The binder covered a helical surface of a DUF4142 domain-containing protein from Pseudomonas. Part of that surface was polar, with an arginine, an aspartate and a histidine offering charges and hydrogen bonds. The rest was largely a stretch of alanine, phenylalanine, proline and valine, with more histidine at one end.

The target sequence was: MSRHFTPRGAMLWLLLFFATPLLAAPKVDPQTFVEQAVAARVADIQAAQLALRQSQSADVKTFAQQVIDHHPRENADLQAFARSRTVEVPADEDLLAQAEAELRELAGDNFDALYADWQMRRYENSLALYTDAAEQGDEELQAFARAKLPVLKHHLQMARMLTRAHPLS

The binder was a nanobody (VHH) of 119 residues, which started as: EVQLVESGGGLVQPGGSLRLSCAASGFSFAYFWMSWVRQAPGKGLEWVSYISPSGSETNYADSVKGRFTISRDNSKNTLYLQMNSLRAEDTASYYCARDLDGGDYFDVWGQGTLVTVSS

A model of the two together, with the target as the first chain:
């Protein structure tokens, strides 16, 4: 009597549960992550090279040199990650036009204050990118991004100190 | 809890060898650059060597190049320093450290292990 009630139909209208897993956890894509990380690096290096040429302040030049000196290690880590994931790394020349456009914010008589603020905002954006990857990437991306959070926080703190020394307005 | 624990220090004669170990826990060891740093009695810190996450890239201070070898075993979360042809000037406390910035900034340190080279 009761076993004839809903053998096949119950499964069809009780199936809403399988739609939930498809919406539960959007992932950060490794290809997109690498593209954004490389683009940020290209812009940071271009801005630091400009700061070495234009600034007359020892603290600004020291900061800019540290950005440049960290680049080879950061590049090596990104390249190794990209190889392990079979992800393409964008060529630096493909990103130069975007970097040049972003550097136009640094034009003006108050270069040191503009550079310090610009670099602080860049490190805030990089920390957000890596934090998102550390929380919402796949297991390998999470481990890679999480390992970079301490150095990004350190660099952001140094950029914030630089903005206090060279305030806007 | 992030920890680094060094071992393998001791008393050794000039020309001798020691192998230092550093056990890492509480973090994804395989994703970090690691360094050895030493401090001779009454002196400042001296960076000794670093190694990349995979172990494929190493670098050494000139004072130890050719005598010391840094290595790692990521399956055991362990960093090593093989020290050969030891000299009196190698006498120091040796620290394992997480290297964030090319041997210039270290955010996590071990407590150190003492190496004494004495004739």
């Amino acid at each position: 009597m009761s076993r004839h009630f809903t053998p096949r139909g119950a499964m069809l209208w009780l199936l809403l549960f399988f739609a939930t897993p498809l919406l539960a956890a959007p992932k950060v894509d490794p290809q997109t992550f690498v593209e954004q990380a490389v683009a940020a690096r290209v812009a940071d290096i271009q801005a630091a090279q400009l700061a070495l040429r234009q600034s007359q302040s020892a603290d600004v030049k020291t900061f800019a040199q540290q950005v440049i000196d960290h680049h080879p290690r950061e590049n090596a880590d990104l390249q190794a990650f990209a190889r392990s994931r079979t992800v393409e790394v964008p060529a630096d020349e493909d990103l130069l036009a975007q970097a040049e456009a972003e550097l136009r914010e640094l034009a003006g008589d108050n270069f040191d204050a503009l550079y310090a603020d610009w670099q602080m905002r860049r490190y805030e954006n990089s920390l957000a990118l890596y934090t998102d990857a550390a929380e919402q990437g796949d297991e390998e991306l999470q481990a890679f991004a999480r390992a970079k959070l301490p150095v990004l926080k350190h660099h952001l703190q140094m950029a914030r100190m630089l903005t206090r020394a060279h305030p806007l307005s | 809890e992030v920890q680094l624990v060094e071992s393998g220090g001791g008393l050794v004669q000039p020309g001798g060898s020691l192998r230092l170990s550093c056990a890492a826990s509480g973090f994804s060891f395989a994703y970090f650059w690691m360094s050895w740093v030493r401090q001779a009695p009454g002196k400042g810190l001296e960076w000794v060597s670093y190694i990349s996450p995979s172990g494929s890239e190493t670098n050494y201070a000139d004072s130890v190049k050719g005598r010391f070898t840094i290595s790692r075993d990521n399956s055991k979360n362990t960093l090593y320093l093989q020290m050969n042809s030891l000299r009196a000037e190698d006498t120091a406390s040796y620290y394992c450290a997480r290297d964030l910035d090319g041997g210039d900034y270290f955010d996590v340190w071990g407590q150190g292990t003492l190496v004494t080279v004495s004739s």

Positions are counted straight along each chain, without an antibody numbering scheme. All structures were predictions, and each mutation's effect on binding was computed from the modelled interface rather than measured.

In the starting model, the binder's CDR1 loop presented a run of aromatic residues. Y31 lay against target A143 and F144, F32 rested on A147, and W33 packed against R73 and D77 while hydrogen bonding to D77. In CDR3, D99 held target R73 through a salt bridge and a backbone hydrogen bond. L100 covered target P150 and V151, D101 hydrogen bonded to H70, and Y105 leaned on H154. Each mutant was made from, and compared with, the best design so far, called the template.

W33Y+Y105N gave a far poorer predicted binder. The mutant could not be placed confidently on the target, so only the old contacts offered clues. Binder W33 had engaged target R73 and D77, and Y105 had covered H154. Tyrosine has a smaller ring system than tryptophan, and asparagine has none, so both sites may have suffered. Their separate shares could not be told apart.

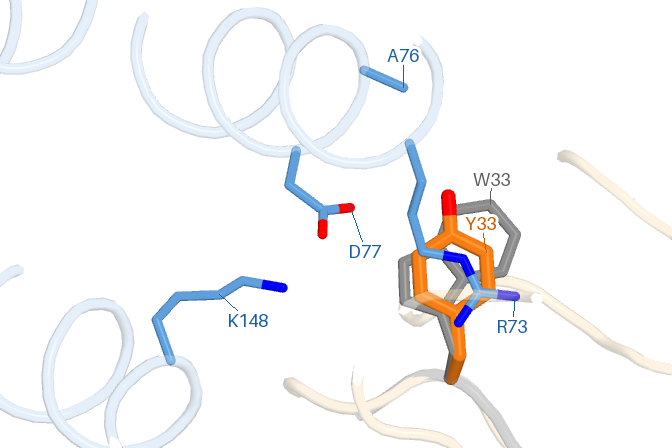
W33Y laid onto the template's pose near target R73, A76, D77 and K148, with the old side chain in gray, the new one in orange and target residues in blue. Here and below, any dashes link polar atoms that lie close in one sampled model; some don't hold up in repeat predictions, and the text doesn't count them.

W33Q alone was computed to be strongly unfavorable, and it yielded no reliable docking arrangement. Glutamine can donate a hydrogen bond, as the indole of tryptophan does, but it lacks a broad, rigid face to lay against target R73 and D77. A hydrogen bond donor was apparently not enough here.

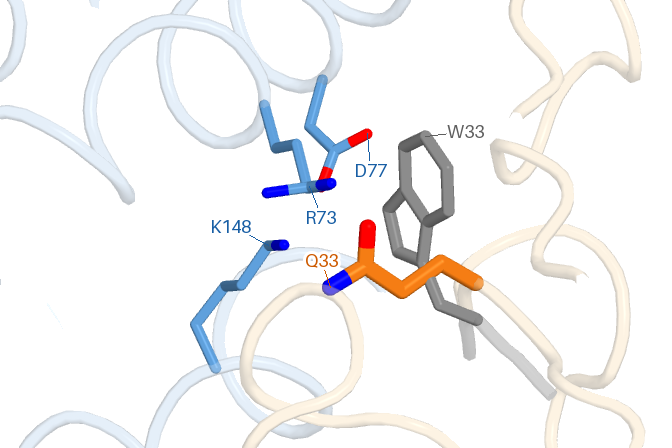
W33Q with target R73, D77 and K148.

With F32W, the nanobody became a better predicted binder. Phenylalanine at this CDR1 position had rested on target A147, and tryptophan kept that contact while extending to P150. Alanine and proline offer compact nonpolar surfaces that suit a flat ring, so the larger indole probably helped by covering more of them. This mutant became the template.

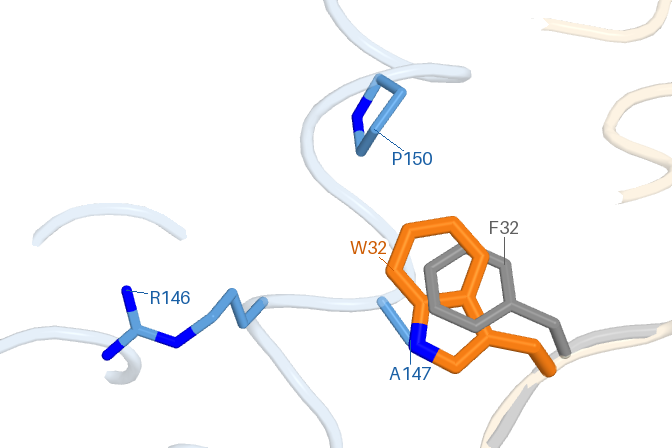
F32W beside target R146, A147 and P150.

Y31F was computed to be highly unfavorable, although it removed only a hydroxyl group. The binder's new phenylalanine still packed against target A143 and F144, and it also touched E140. No hydrogen bond had been identified for the tyrosine, and the contacts did not explain so large a drop.

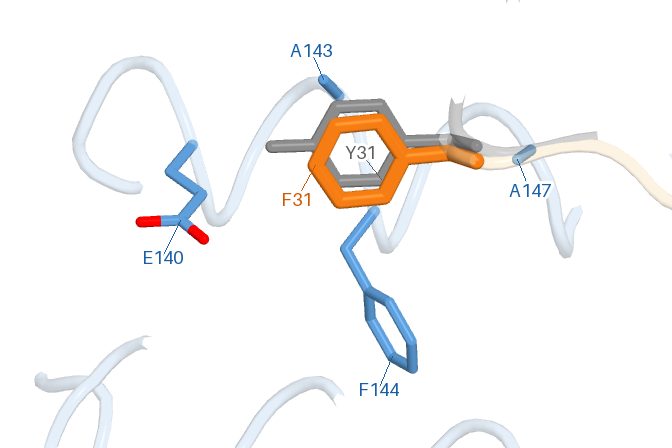
Y31F among target E140, A143, F144 and A147.

Y105D produced a much poorer predicted binder, whose position on the target was uncertain. The CDR3 tyrosine had packed against target H154. Aspartate can pair with histidine in principle, but it is short and costly to remove from water. The result suggested that this site depended on a packing surface that a small charged group could not supply.

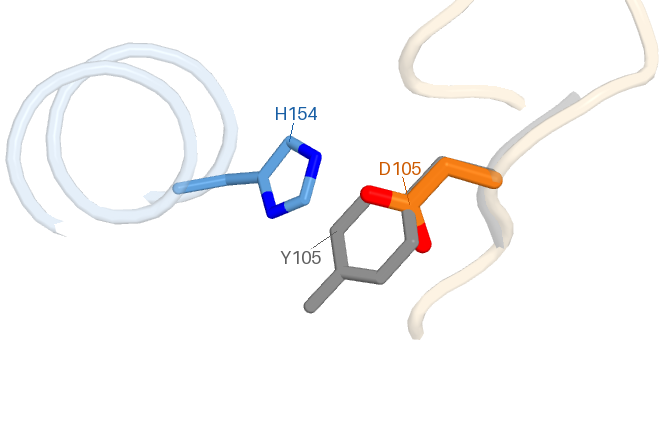
Y105D superimposed on the template's pose, next to target H154.

The pair W32Y+D101I was very unfavorable in the computation. Binder Y32 retained target A147 but no longer reached P150, giving up the contact that tryptophan had added. I101 packed against target H70, V151 and H154, but its hydrocarbon side chain could not replace the aspartate's hydrogen bond to H70. Either loss could have mattered, and the added nonpolar contact did not rescue the pair.

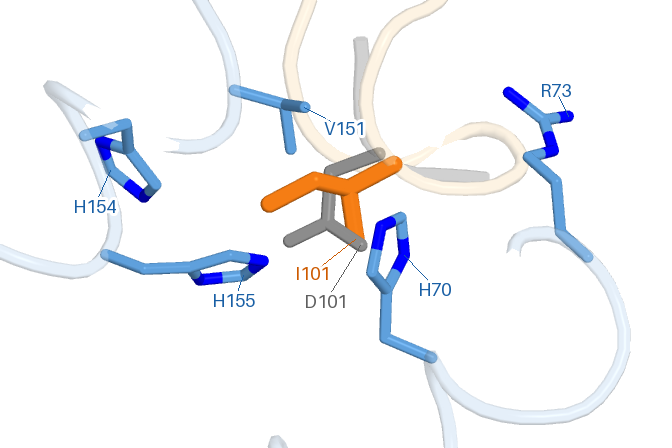
D101I with target H70, R73, V151, H154 and H155.

Y31V made the nanobody a far poorer predicted binder, and no dependable model of the complex emerged. Short, branched valine may have been unable to span target A143 and F144 as tyrosine had. Since phenylalanine had also fared badly, however, size could not be the whole explanation. The position appeared to favor tyrosine specifically.

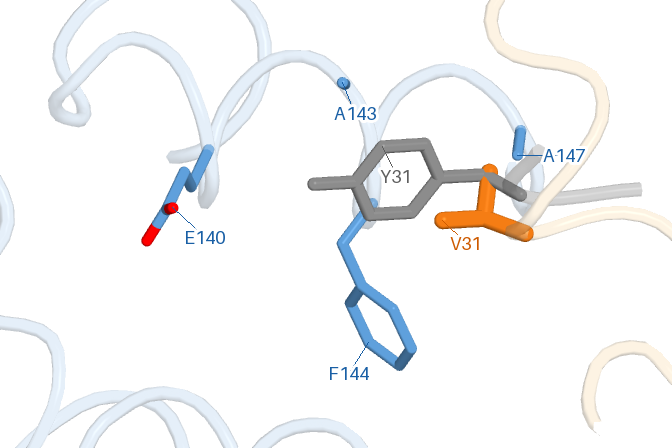
Y31V near target E140, A143, F144 and A147.

Y31V+G103E was also computed to be strongly unfavorable, with the binding orientation left unresolved. In the template, G103 of CDR3 had only grazed target R73. A glutamate might be expected to attract that arginine, but it did not rescue a design lacking the Y31 contacts with A143 and F144. Because Y31V was already so costly alone, little could be inferred about G103E itself.

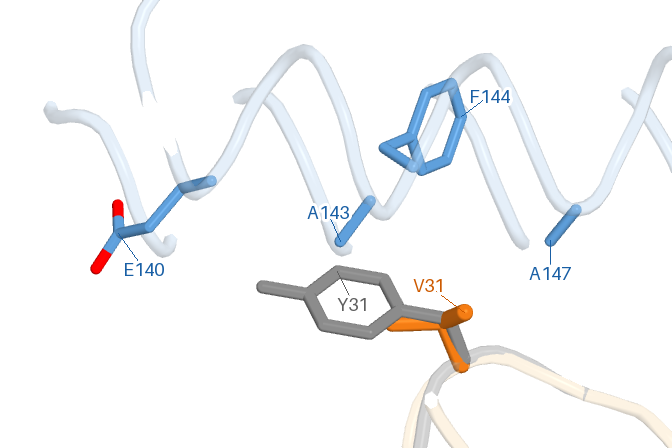
Y31V overlaid on the template's pose, with target E140, A143, F144 and A147.

A poorer predicted binder came from S28V. Serine at this CDR1 position had scarcely met target A143, whereas valine packed against it. Elsewhere, though, binder L100 lost its contact with target V151. The added bulk may have shifted how the nanobody sat, so that a gain at one loop came with a loss at another.

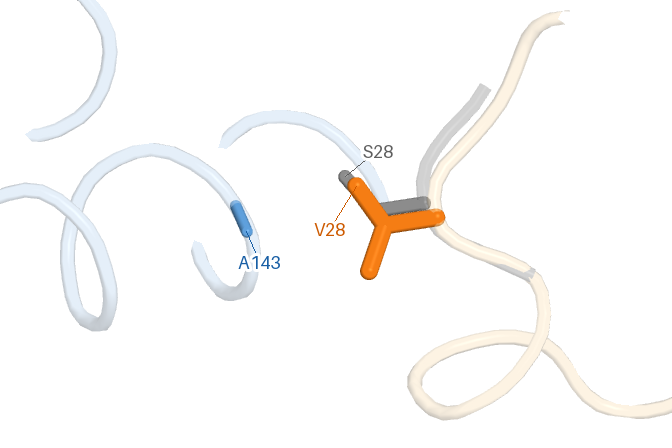
S28V next to target A143.

Y31I+Y105H was computed to be unfavorable by a wide margin, and its modelled placement could not be trusted. The mutations removed the tyrosine lying on target A143 and F144 and the one lying on H154. Isoleucine is branched like valine, so the earlier results at binder position 31 made it a plausible cause. Histidine at 105 kept a ring, though a smaller and more polar one, and its own effect was not isolated.

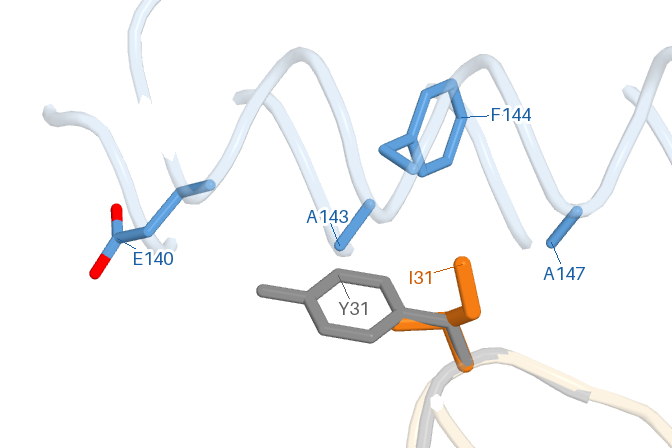
Y31I placed on the template's pose, near target E140, A143, F144 and A147.

S28Y left the nanobody a much poorer predicted binder, with no convincing fit to the target. It put a large ring where serine had just brushed target A143. Taken with the milder penalty for valine, this suggested that binder position 28 tolerated added bulk poorly, although no clash could be established.

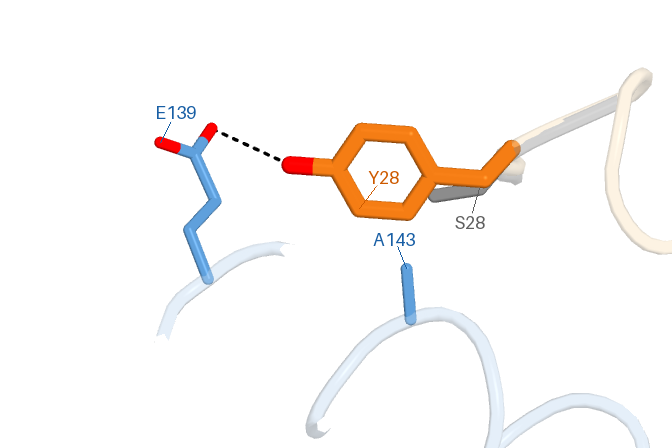
S28Y with target E139 and A143.

For W32M+P53K, the computed effect was severely unfavorable and the geometry of the complex uncertain. Flexible methionine replaced the binder's indole over target A147 and P150. In CDR2, lysine replaced a proline that had made only glancing contact with target D77. Lysine could in principle pair with that aspartate, but removing proline also loosens a loop. The penalty could not be assigned to either mutation alone.

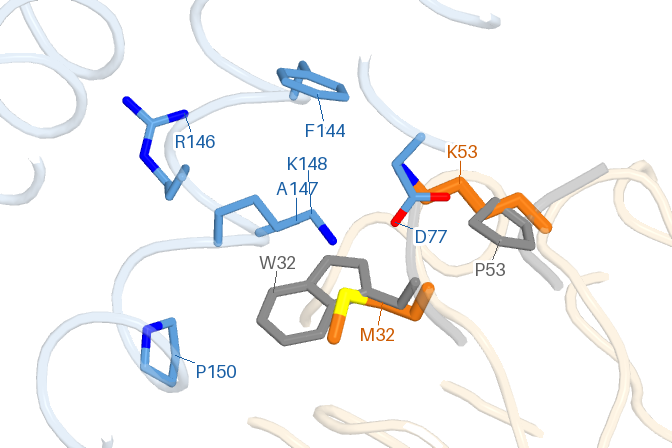
W32M+P53K with target D77, F144, R146, A147, K148 and P150.

D99E+Y105W yielded a far poorer predicted binder, for which no pose was credible. Each mutation kept the general chemistry of a CDR3 residue while enlarging it. The longer glutamate may have disturbed the salt bridge and backbone hydrogen bond that D99 had made with target R73, or tryptophan may have fitted poorly against H154. Neither possibility was tested separately.

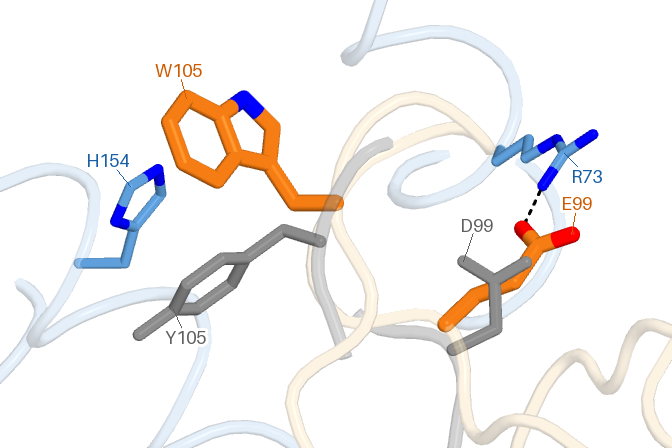
D99E+Y105W alongside target R73 and H154.

D101S proved strongly unfavorable in the prediction, and the nanobody had no well-defined position on the target. Binder D101 had hydrogen bonded to target H70. Serine can form hydrogen bonds too, but it is shorter and uncharged. Isoleucine had also appeared here in an unfavorable mutant, and both results were consistent with a need for the carboxylate.

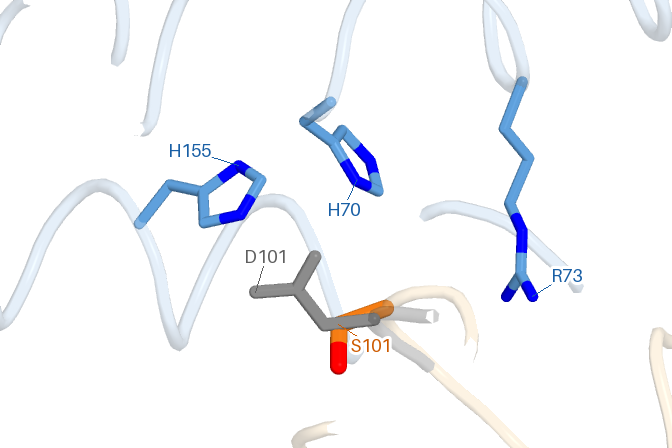
D101S mapped onto the template's pose, with target H70, R73 and H155.

L100I+Y105L gave a better predicted binder. Binder I100 stayed on target P150 but gave up V151, against which the neighboring D101 now packed. L105 preserved the contact with target H154, showing that this contact did not require an aromatic ring. The two aliphatic side chains may have let CDR3 settle more snugly, though neither could be credited alone. Both were carried forward.

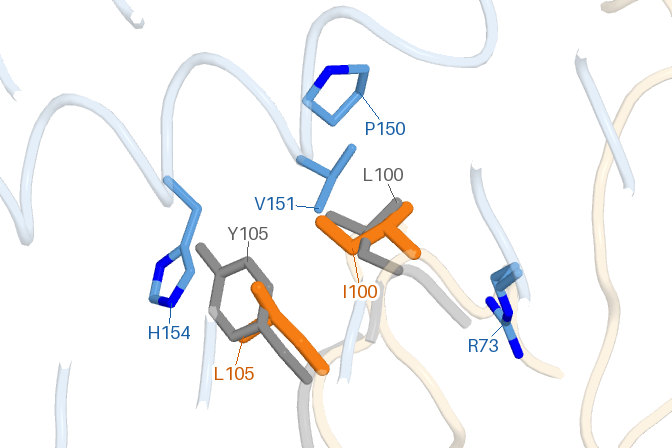
L100I+Y105L with target R73, P150, V151 and H154.

The best design overall thus carried F32W+L100I+Y105L. It was a far better predicted binder than the starting nanobody, and its interface was modelled with confidence.

Its sequence was: EVQLVESGGGLVQPGGSLRLSCAASGFSFAYWWMSWVRQAPGKGLEWVSYISPSGSETNYADSVKGRFTISRDNSKNTLYLQMNSLRAEDTASYYCARDIDGGDLFDVWGQGTLVTVSS

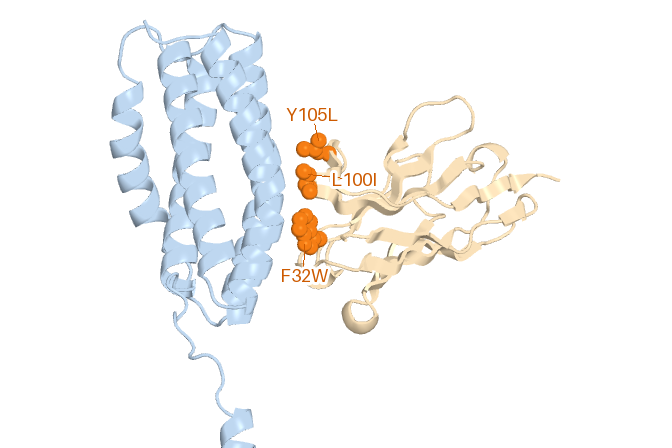
The whole final complex, with the target in pale blue, the binder in pale orange and the side chains that differ from the start as orange spheres.

Against this target, the predictions favored aromatic coverage from CDR1: tyrosine at binder position 31 over target A143 and F144, tryptophan at 32 across A147 and P150, and tryptophan at 33 against R73 and D77. In CDR3, they favored keeping aspartate at 101 for target H70 and, on less direct evidence, at 99 for R73. Isoleucine at 100 and leucine at 105, tested as a pair, suited target P150 and H154.

The changes to avoid, by these predictions, were added bulk at binder position 28, any of the tested replacements for Y31, smaller side chains in place of either CDR1 tryptophan, aspartate at 105 and loss of the carboxylate at 101. Extra contact alone was an unreliable guide, and the favored designs adjusted nonpolar packing while retaining the polar links to target H70, R73 and D77.